# An antibody Fv against a DUF59 domain-containing protein from Acetobacteraceae

Target sequence: MTDKNTEAFHENVESDKPVLENNDQSSKEIGLPDQDDVIAAISTVYDPEIPVNVYELGLIYTIDLHDDGRVEIEMSLTAPNCPSAQELPEMIRLAVLAAPKVSSVEVRIVWDPPWDMSRMSDDARLALNLF

Starting Fv, numbered sequentially along each chain: VH: EVQLVESGAEVKKPGSSVKVSCKASGGSFNKYVTSWVRQAPGQGLEWMGGILPILDYTNYAQKFQGRVTITADRSTSTVYMELSGLRSEDTAVYYCARAPDDNPETGLALWGRGTLVTVSS VL: QSVLTQPPSASGTPGQRVTISCSGSSSDVVIDYAYWYQQLPGTAPKLLIYRANKRPSGVPDRFSGSKSGTSASLAISGLRSEDEADYYCATPDLSLEEMVFGGGTKLTVL

All structures and binding effects here are model predictions, not experimental findings.

## CDR-L3 and CDR-H2

Problem 1. What does light-chain Leu94→Ile, in CDR-L3, do to the starting design, our first reference?

Solution. Predicted affinity is essentially unchanged, so the reference stays. Leucine only grazes target Leu126, and isoleucine makes no steady contact. There seems little to lose.

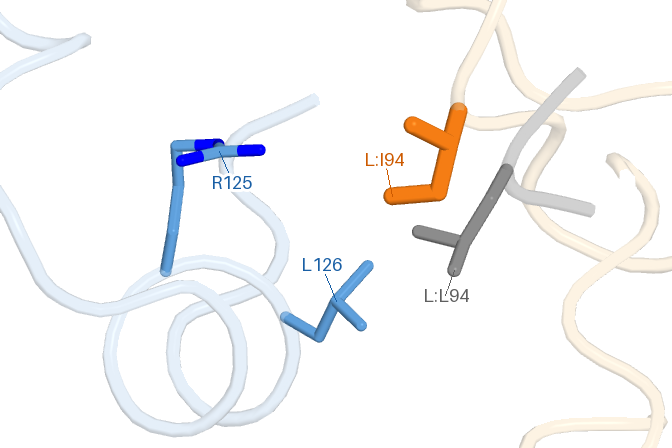
Light-chain Leu94→Ile near target Arg125 and Leu126, with the old side chain gray, the new one orange and target residues blue. Only one of the repeated predictions is pictured each time, with dashes for its possible hydrogen bonds; only those that persist from model to model count as bonds in the text.

Problem 2. How does heavy-chain Leu55→Ile with light-chain Val30→Ser/Arg51→Lys/Pro92→Arg fare?

Solution. It comes out behind in the prediction and is dropped. In the reference, Leu55 rests on target Ile50, Trp115 and Met117, Val30 on Leu126, and Pro92 on Leu126 and Phe131, while Arg51 has no steady partner. Polar side chains at 30 and 92 may suit that greasy surface poorly, but the variant has no reliable modelled pose, and no single replacement can be blamed.

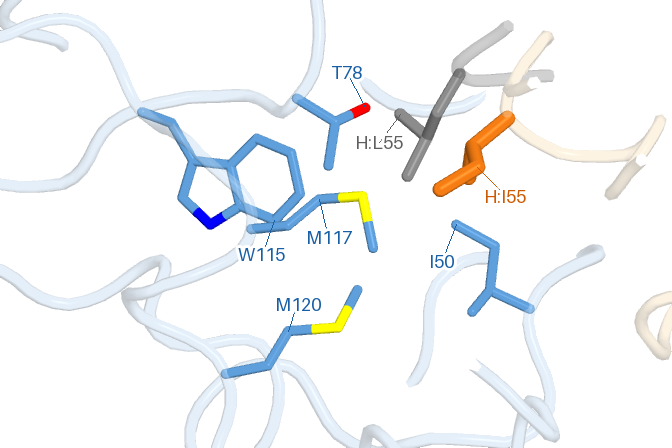
Heavy-chain Leu55→Ile with target Ile50, Trp115 and Met117.

Problem 3. Does shortening a CDR-L3 acid, light-chain Glu97→Asp, matter?

Solution. The prediction is about level, and Glu97 stays. Glutamate brushes target Phe131, whereas aspartate packs against it. A small charged group probably gains little from touching a nonpolar ring.

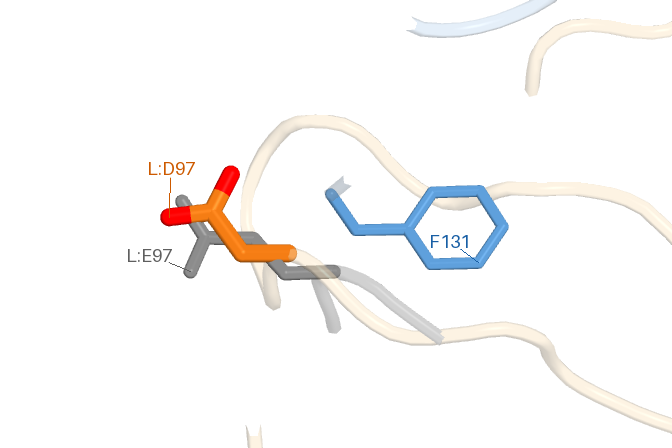
Light-chain Glu97→Asp beside target Phe131.

Problem 4. What follows from heavy-chain Leu55→Met/Asp101→Leu/Asn103→Pro with light-chain Met99→Lys?

Solution. Predicted affinity is higher, and this becomes the reference. In CDR-H3, Asp101 had no steady contact, but leucine reaches target Pro51 and Leu128, a natural nonpolar match. Met55 keeps its predecessor's partners, Lys99 still lies against target Phe131, and position 103 stays out of steady contact.

Elsewhere in the heavy chain, Ala99 meets target Asn129, Pro104 meets Ala127, and Tyr57 hydrogen-bonds to the backbone of Leu130, although Val33 and Leu52 leave that leucine. Leu101 is a plausible contributor, but the trial credits only the whole set.

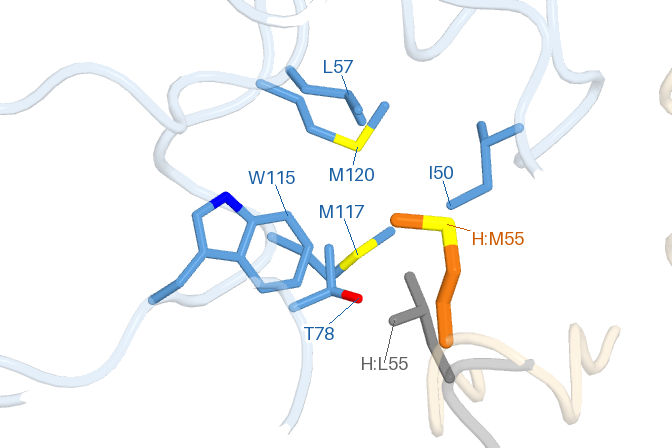
Heavy-chain Leu55→Met among target Ile50, Trp115 and Met117.

## CDR-H3 and the surrounding loops

Problem 5. What happens with the smaller side chain of heavy-chain Leu101→Val?

Solution. The design comes out even in the prediction, so Leu101 remains. Valine also covers target Pro51 and Leu128. Heavy-chain Asp102 and Pro104 now touch Pro51, and Leu52 regains target Leu130. Either aliphatic residue appears to serve here.

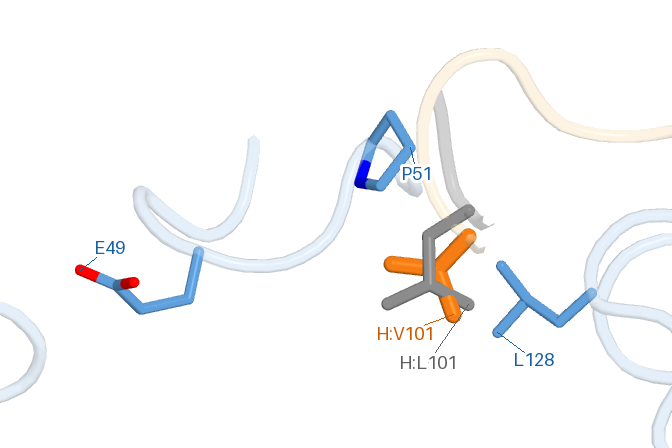
Heavy-chain Leu101→Val with target Glu49, Pro51 and Leu128.

Problem 6. Where does heavy-chain Ile54→Arg/Pro104→Thr with light-chain Tyr33→Ala/Pro92→Leu land?

Solution. Far behind in the prediction, and it is discarded. In the reference, Ile54 skims target Glu49 and Ile50, Pro104 touches Ala127, Tyr33 covers Leu126 and Ala127, and Pro92 meets Leu126 and Phe131. Removing an aromatic ring and two loop-stiffening prolines could cost both packing and shape. Without a dependable pose for the variant, that remains conjecture.

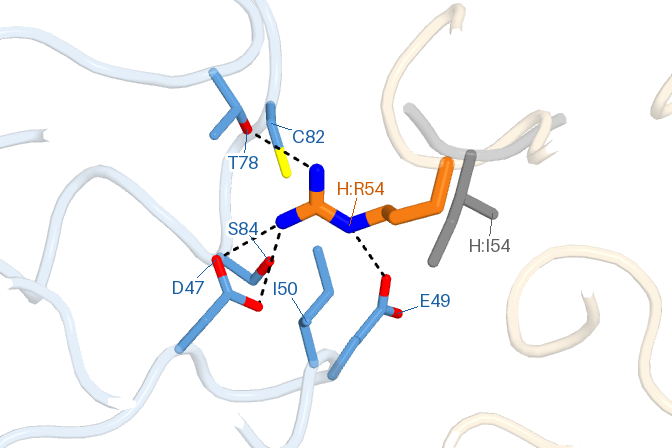
Heavy-chain Ile54→Arg near target Asp47, Glu49 and Ile50.

Problem 7. What is the effect of heavy-chain Tyr57→Val, in CDR-H2?

Solution. Valine comes out ahead in the prediction and is carried into the new reference. Tyrosine lay on target Met117 and Leu130 and hydrogen-bonded to the Leu130 backbone. Valine gives up that bond, keeps both packing partners and adds Trp115.

Heavy-chain Lys31, Leu52 and Asn59 gain target Glu49, Leu130 and Met117, respectively, while light-chain Tyr33 loses Ala127. A compact side chain may let the whole loop settle more snugly on this hydrophobic patch.

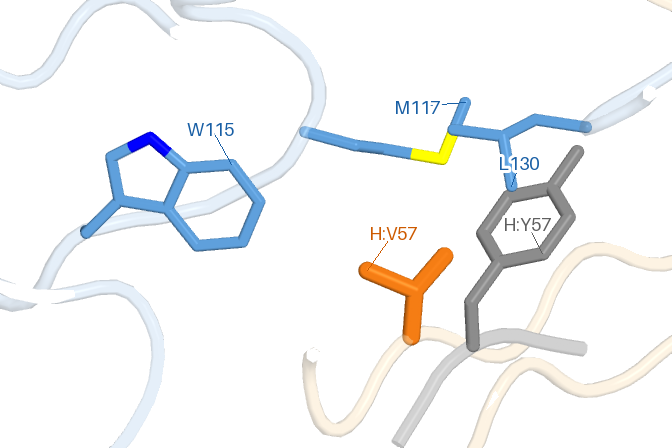
Heavy-chain Tyr57→Val against target Trp115, Met117 and Leu130.

Problem 8. How does added bulk at the base of CDR-H3, heavy-chain Ala99→Leu, play out?

Solution. Predicted affinity is lower, so alanine stays. Both residues touch target Asn129, but the surroundings shift. Heavy-chain Val33, Leu52 and Met55 pick up contacts, while Trp47 loses target Phe131, Leu101 loses Pro51 and Pro104 loses Ala127. The larger side chain may push CDR-H3 out of position.

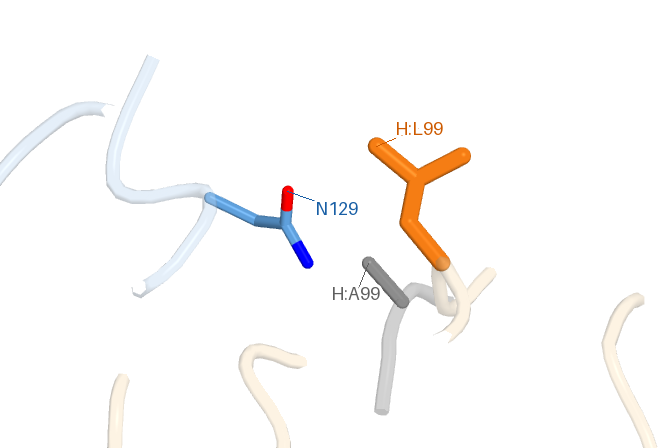
Heavy-chain Ala99→Leu beside target Asn129.

## CDR-H2 and its neighbours

Problem 9. What does a charge do in heavy-chain Met55→Glu?

Solution. It puts the design behind in the prediction and is not kept. In the current reference, methionine nestles among target Ile50, Thr78, Trp115, Met120 and Leu128. Glutamate retains Ile50 and Thr78, hydrogen-bonding to the latter, but loses the rest and sits close to negatively charged target Asp47. Heavy-chain Trp47 and Leu52 also lose packing. Repulsion and lost hydrophobic contact probably outweigh the new hydrogen bonds.

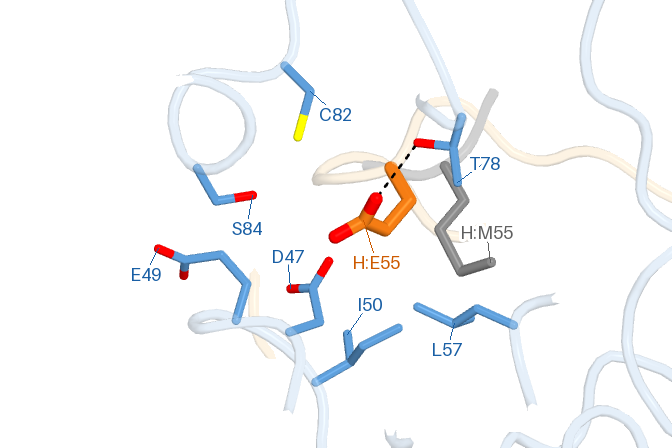
Heavy-chain Met55→Glu with target Asp47, Ile50 and Thr78.

Problem 10. And a large aromatic nearby, heavy-chain Leu52→Trp?

Solution. Predicted affinity falls, and leucine is retained. Leucine touches only target Leu130, whereas tryptophan also reaches Ile50, Leu57, Met120 and Leu128. However, heavy-chain Met55 loses target Met120, Lys31 loses Glu49, and the Gly107 backbone loses its hydrogen bond to Asn129. The ring may be crowding its neighbours, so that wider contact gives a poorer overall fit.

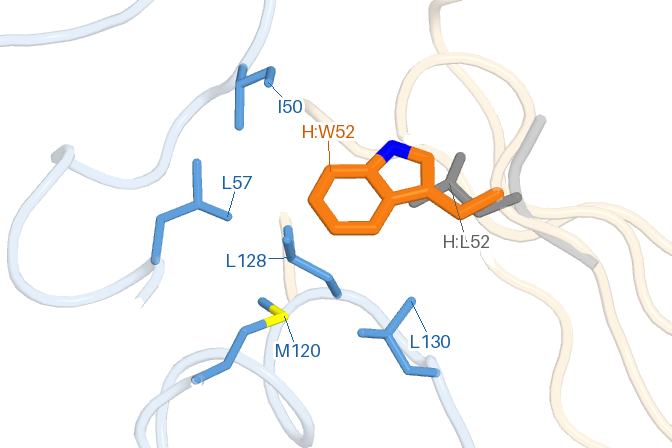
Heavy-chain Leu52→Trp among target Ile50, Leu57, Met120, Leu128 and Leu130.

Problem 11. What comes of heavy-chain Leu101→Val/Thr106→Ser with light-chain Tyr33→Phe/Glu98→Lys?

Solution. The set comes out behind in the prediction, leaving the reference in place. Val101 holds target Pro51 and Leu128 but misses Ile50, which leucine reaches in this reference. Position 106 goes from grazing target Asn129 to forming a backbone hydrogen bond with it, while heavy-chain Gly107 loses its own.

On the light chain, Phe33 keeps target Leu126, position 98 still only skims Phe131, and Lys99 loses that ring. Valine alone was neutral in an earlier background, and these contacts do not single out a cause.

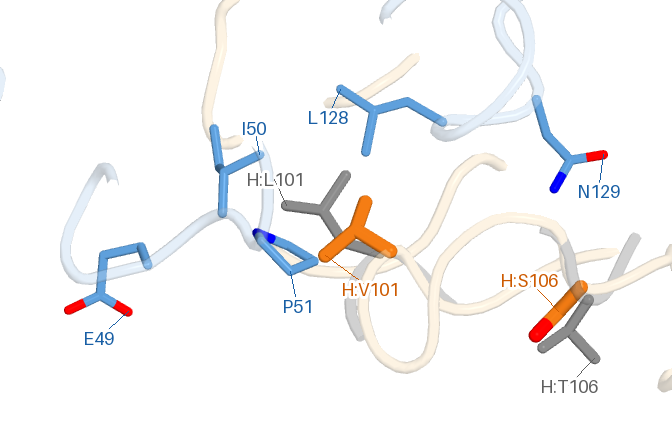
Heavy-chain Leu101→Val/Thr106→Ser near target Ile50, Pro51, Leu128 and Asn129.

Problem 12. Suppose three starting residues return alongside a new one, as heavy-chain Met55→Leu/Val57→Tyr/Leu101→Asp/Pro104→Ile?

Solution. Predicted affinity is lower, and none is adopted. Leu55 gains target Met117 but loses Thr78, Met120 and Leu128. Tyr57 lacks Trp115, and Asp101 has no steady contact. Ile104 trades packing on target Pro51 and Ala127 for a backbone hydrogen bond to Asn129, while heavy-chain Glu105 loses its backbone bond to Ala127. Reduced nonpolar packing fits the result, though the cost cannot be divided among the replacements.

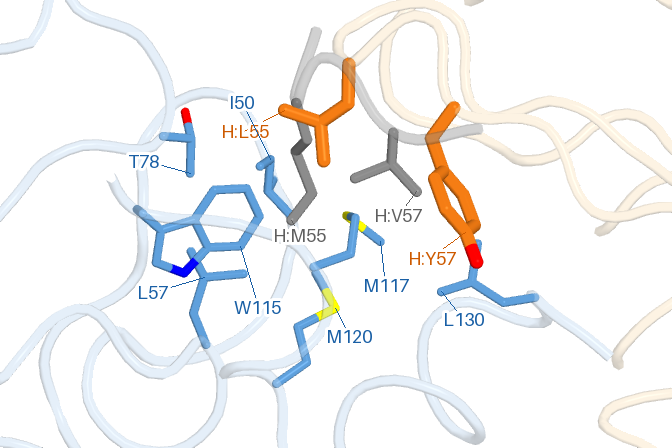
Heavy-chain Met55→Leu/Val57→Tyr with target Ile50, Trp115, Met117, Met120 and Leu130.

Problem 13. Does swapping an amide for an acid, heavy-chain Asn59→Asp, register?

Solution. Predicted affinity hardly moves, and asparagine stays. Both lie against target Met117, but aspartate, whose charged side chain cannot donate a hydrogen bond, loses the bond to the Leu130 backbone. New backbone bonds from heavy-chain Glu105 and Thr106 to target Asn129 may compensate.

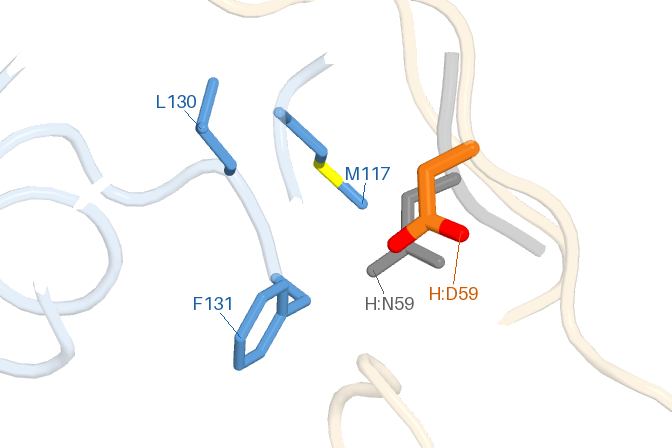
Heavy-chain Asn59→Asp near target Met117, Leu130 and Phe131.

Problem 14. What about a proline in CDR-H2, heavy-chain Ile54→Pro?

Solution. It comes out behind in the prediction and is set aside. Proline keeps isoleucine's contact with target Glu49 and adds Ile50. Heavy-chain Asn30 gains a hydrogen bond to Glu49, but Lys31 loses its packing there, and Gly107 loses its bond to target Asn129. The contacts give no clear explanation, though proline may strain the loop.

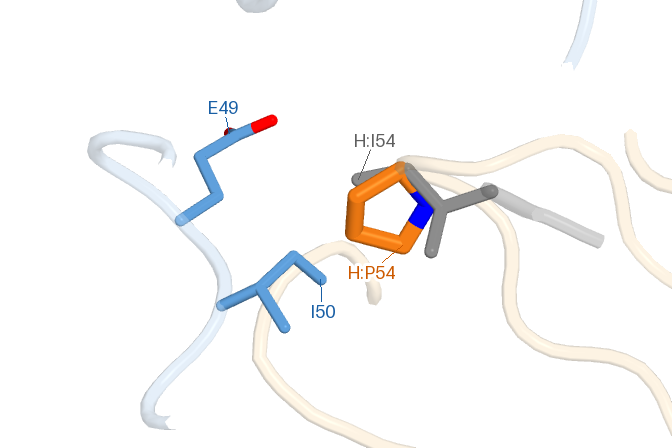
Heavy-chain Ile54→Pro beside target Glu49 and Ile50.

## The interface as a whole

The best design is the reference from trial 7, carrying heavy-chain Leu55→Met/Tyr57→Val/Asp101→Leu/Asn103→Pro and light-chain Met99→Lys. Its predicted affinity is far higher than the start's, and its interface is modelled with moderate confidence.

Final sequence: VH: EVQLVESGAEVKKPGSSVKVSCKASGGSFNKYVTSWVRQAPGQGLEWMGGILPIMDVTNYAQKFQGRVTITADRSTSTVYMELSGLRSEDTAVYYCARAPLDPPETGLALWGRGTLVTVSS VL: QSVLTQPPSASGTPGQRVTISCSGSSSDVVIDYAYWYQQLPGTAPKLLIYRANKRPSGVPDRFSGSKSGTSASLAISGLRSEDEADYYCATPDLSLEEKVFGGGTKLTVL

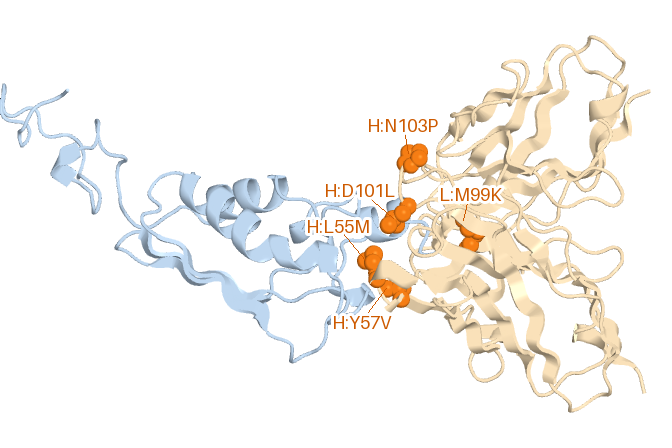
The final complex, with the target pale blue, the binder pale orange and side chains that differ from the start as orange spheres.

The predictions favor nonpolar side chains of moderate size on the heavy chain. Met55 reaches in among target Ile50, Trp115, Met120 and Leu128, compact Val57 covers Trp115, Met117 and Leu130, and Leu52 rests on Leu130. Leucine, or possibly valine, suits position 101 against target Pro51 and Leu128. A small residue at 99 goes with a CDR-H3 whose backbone hydrogen-bonds to target Ala127 and Asn129.

Light-chain Val30, Tyr33 and Pro92 cover target Leu126, and Pro92 joins heavy-chain Trp47 on Phe131. They seem worth keeping, although none was tested alone. Conservative replacements at light-chain 94 and 97 and heavy-chain 59 make little predicted difference.

On the heavy chain, the predictions disfavor an acid at 55, extra bulk at 52 or 99, and proline at 54. Overall, they favor side chains that fit the hydrophobic surface without displacing their neighbours.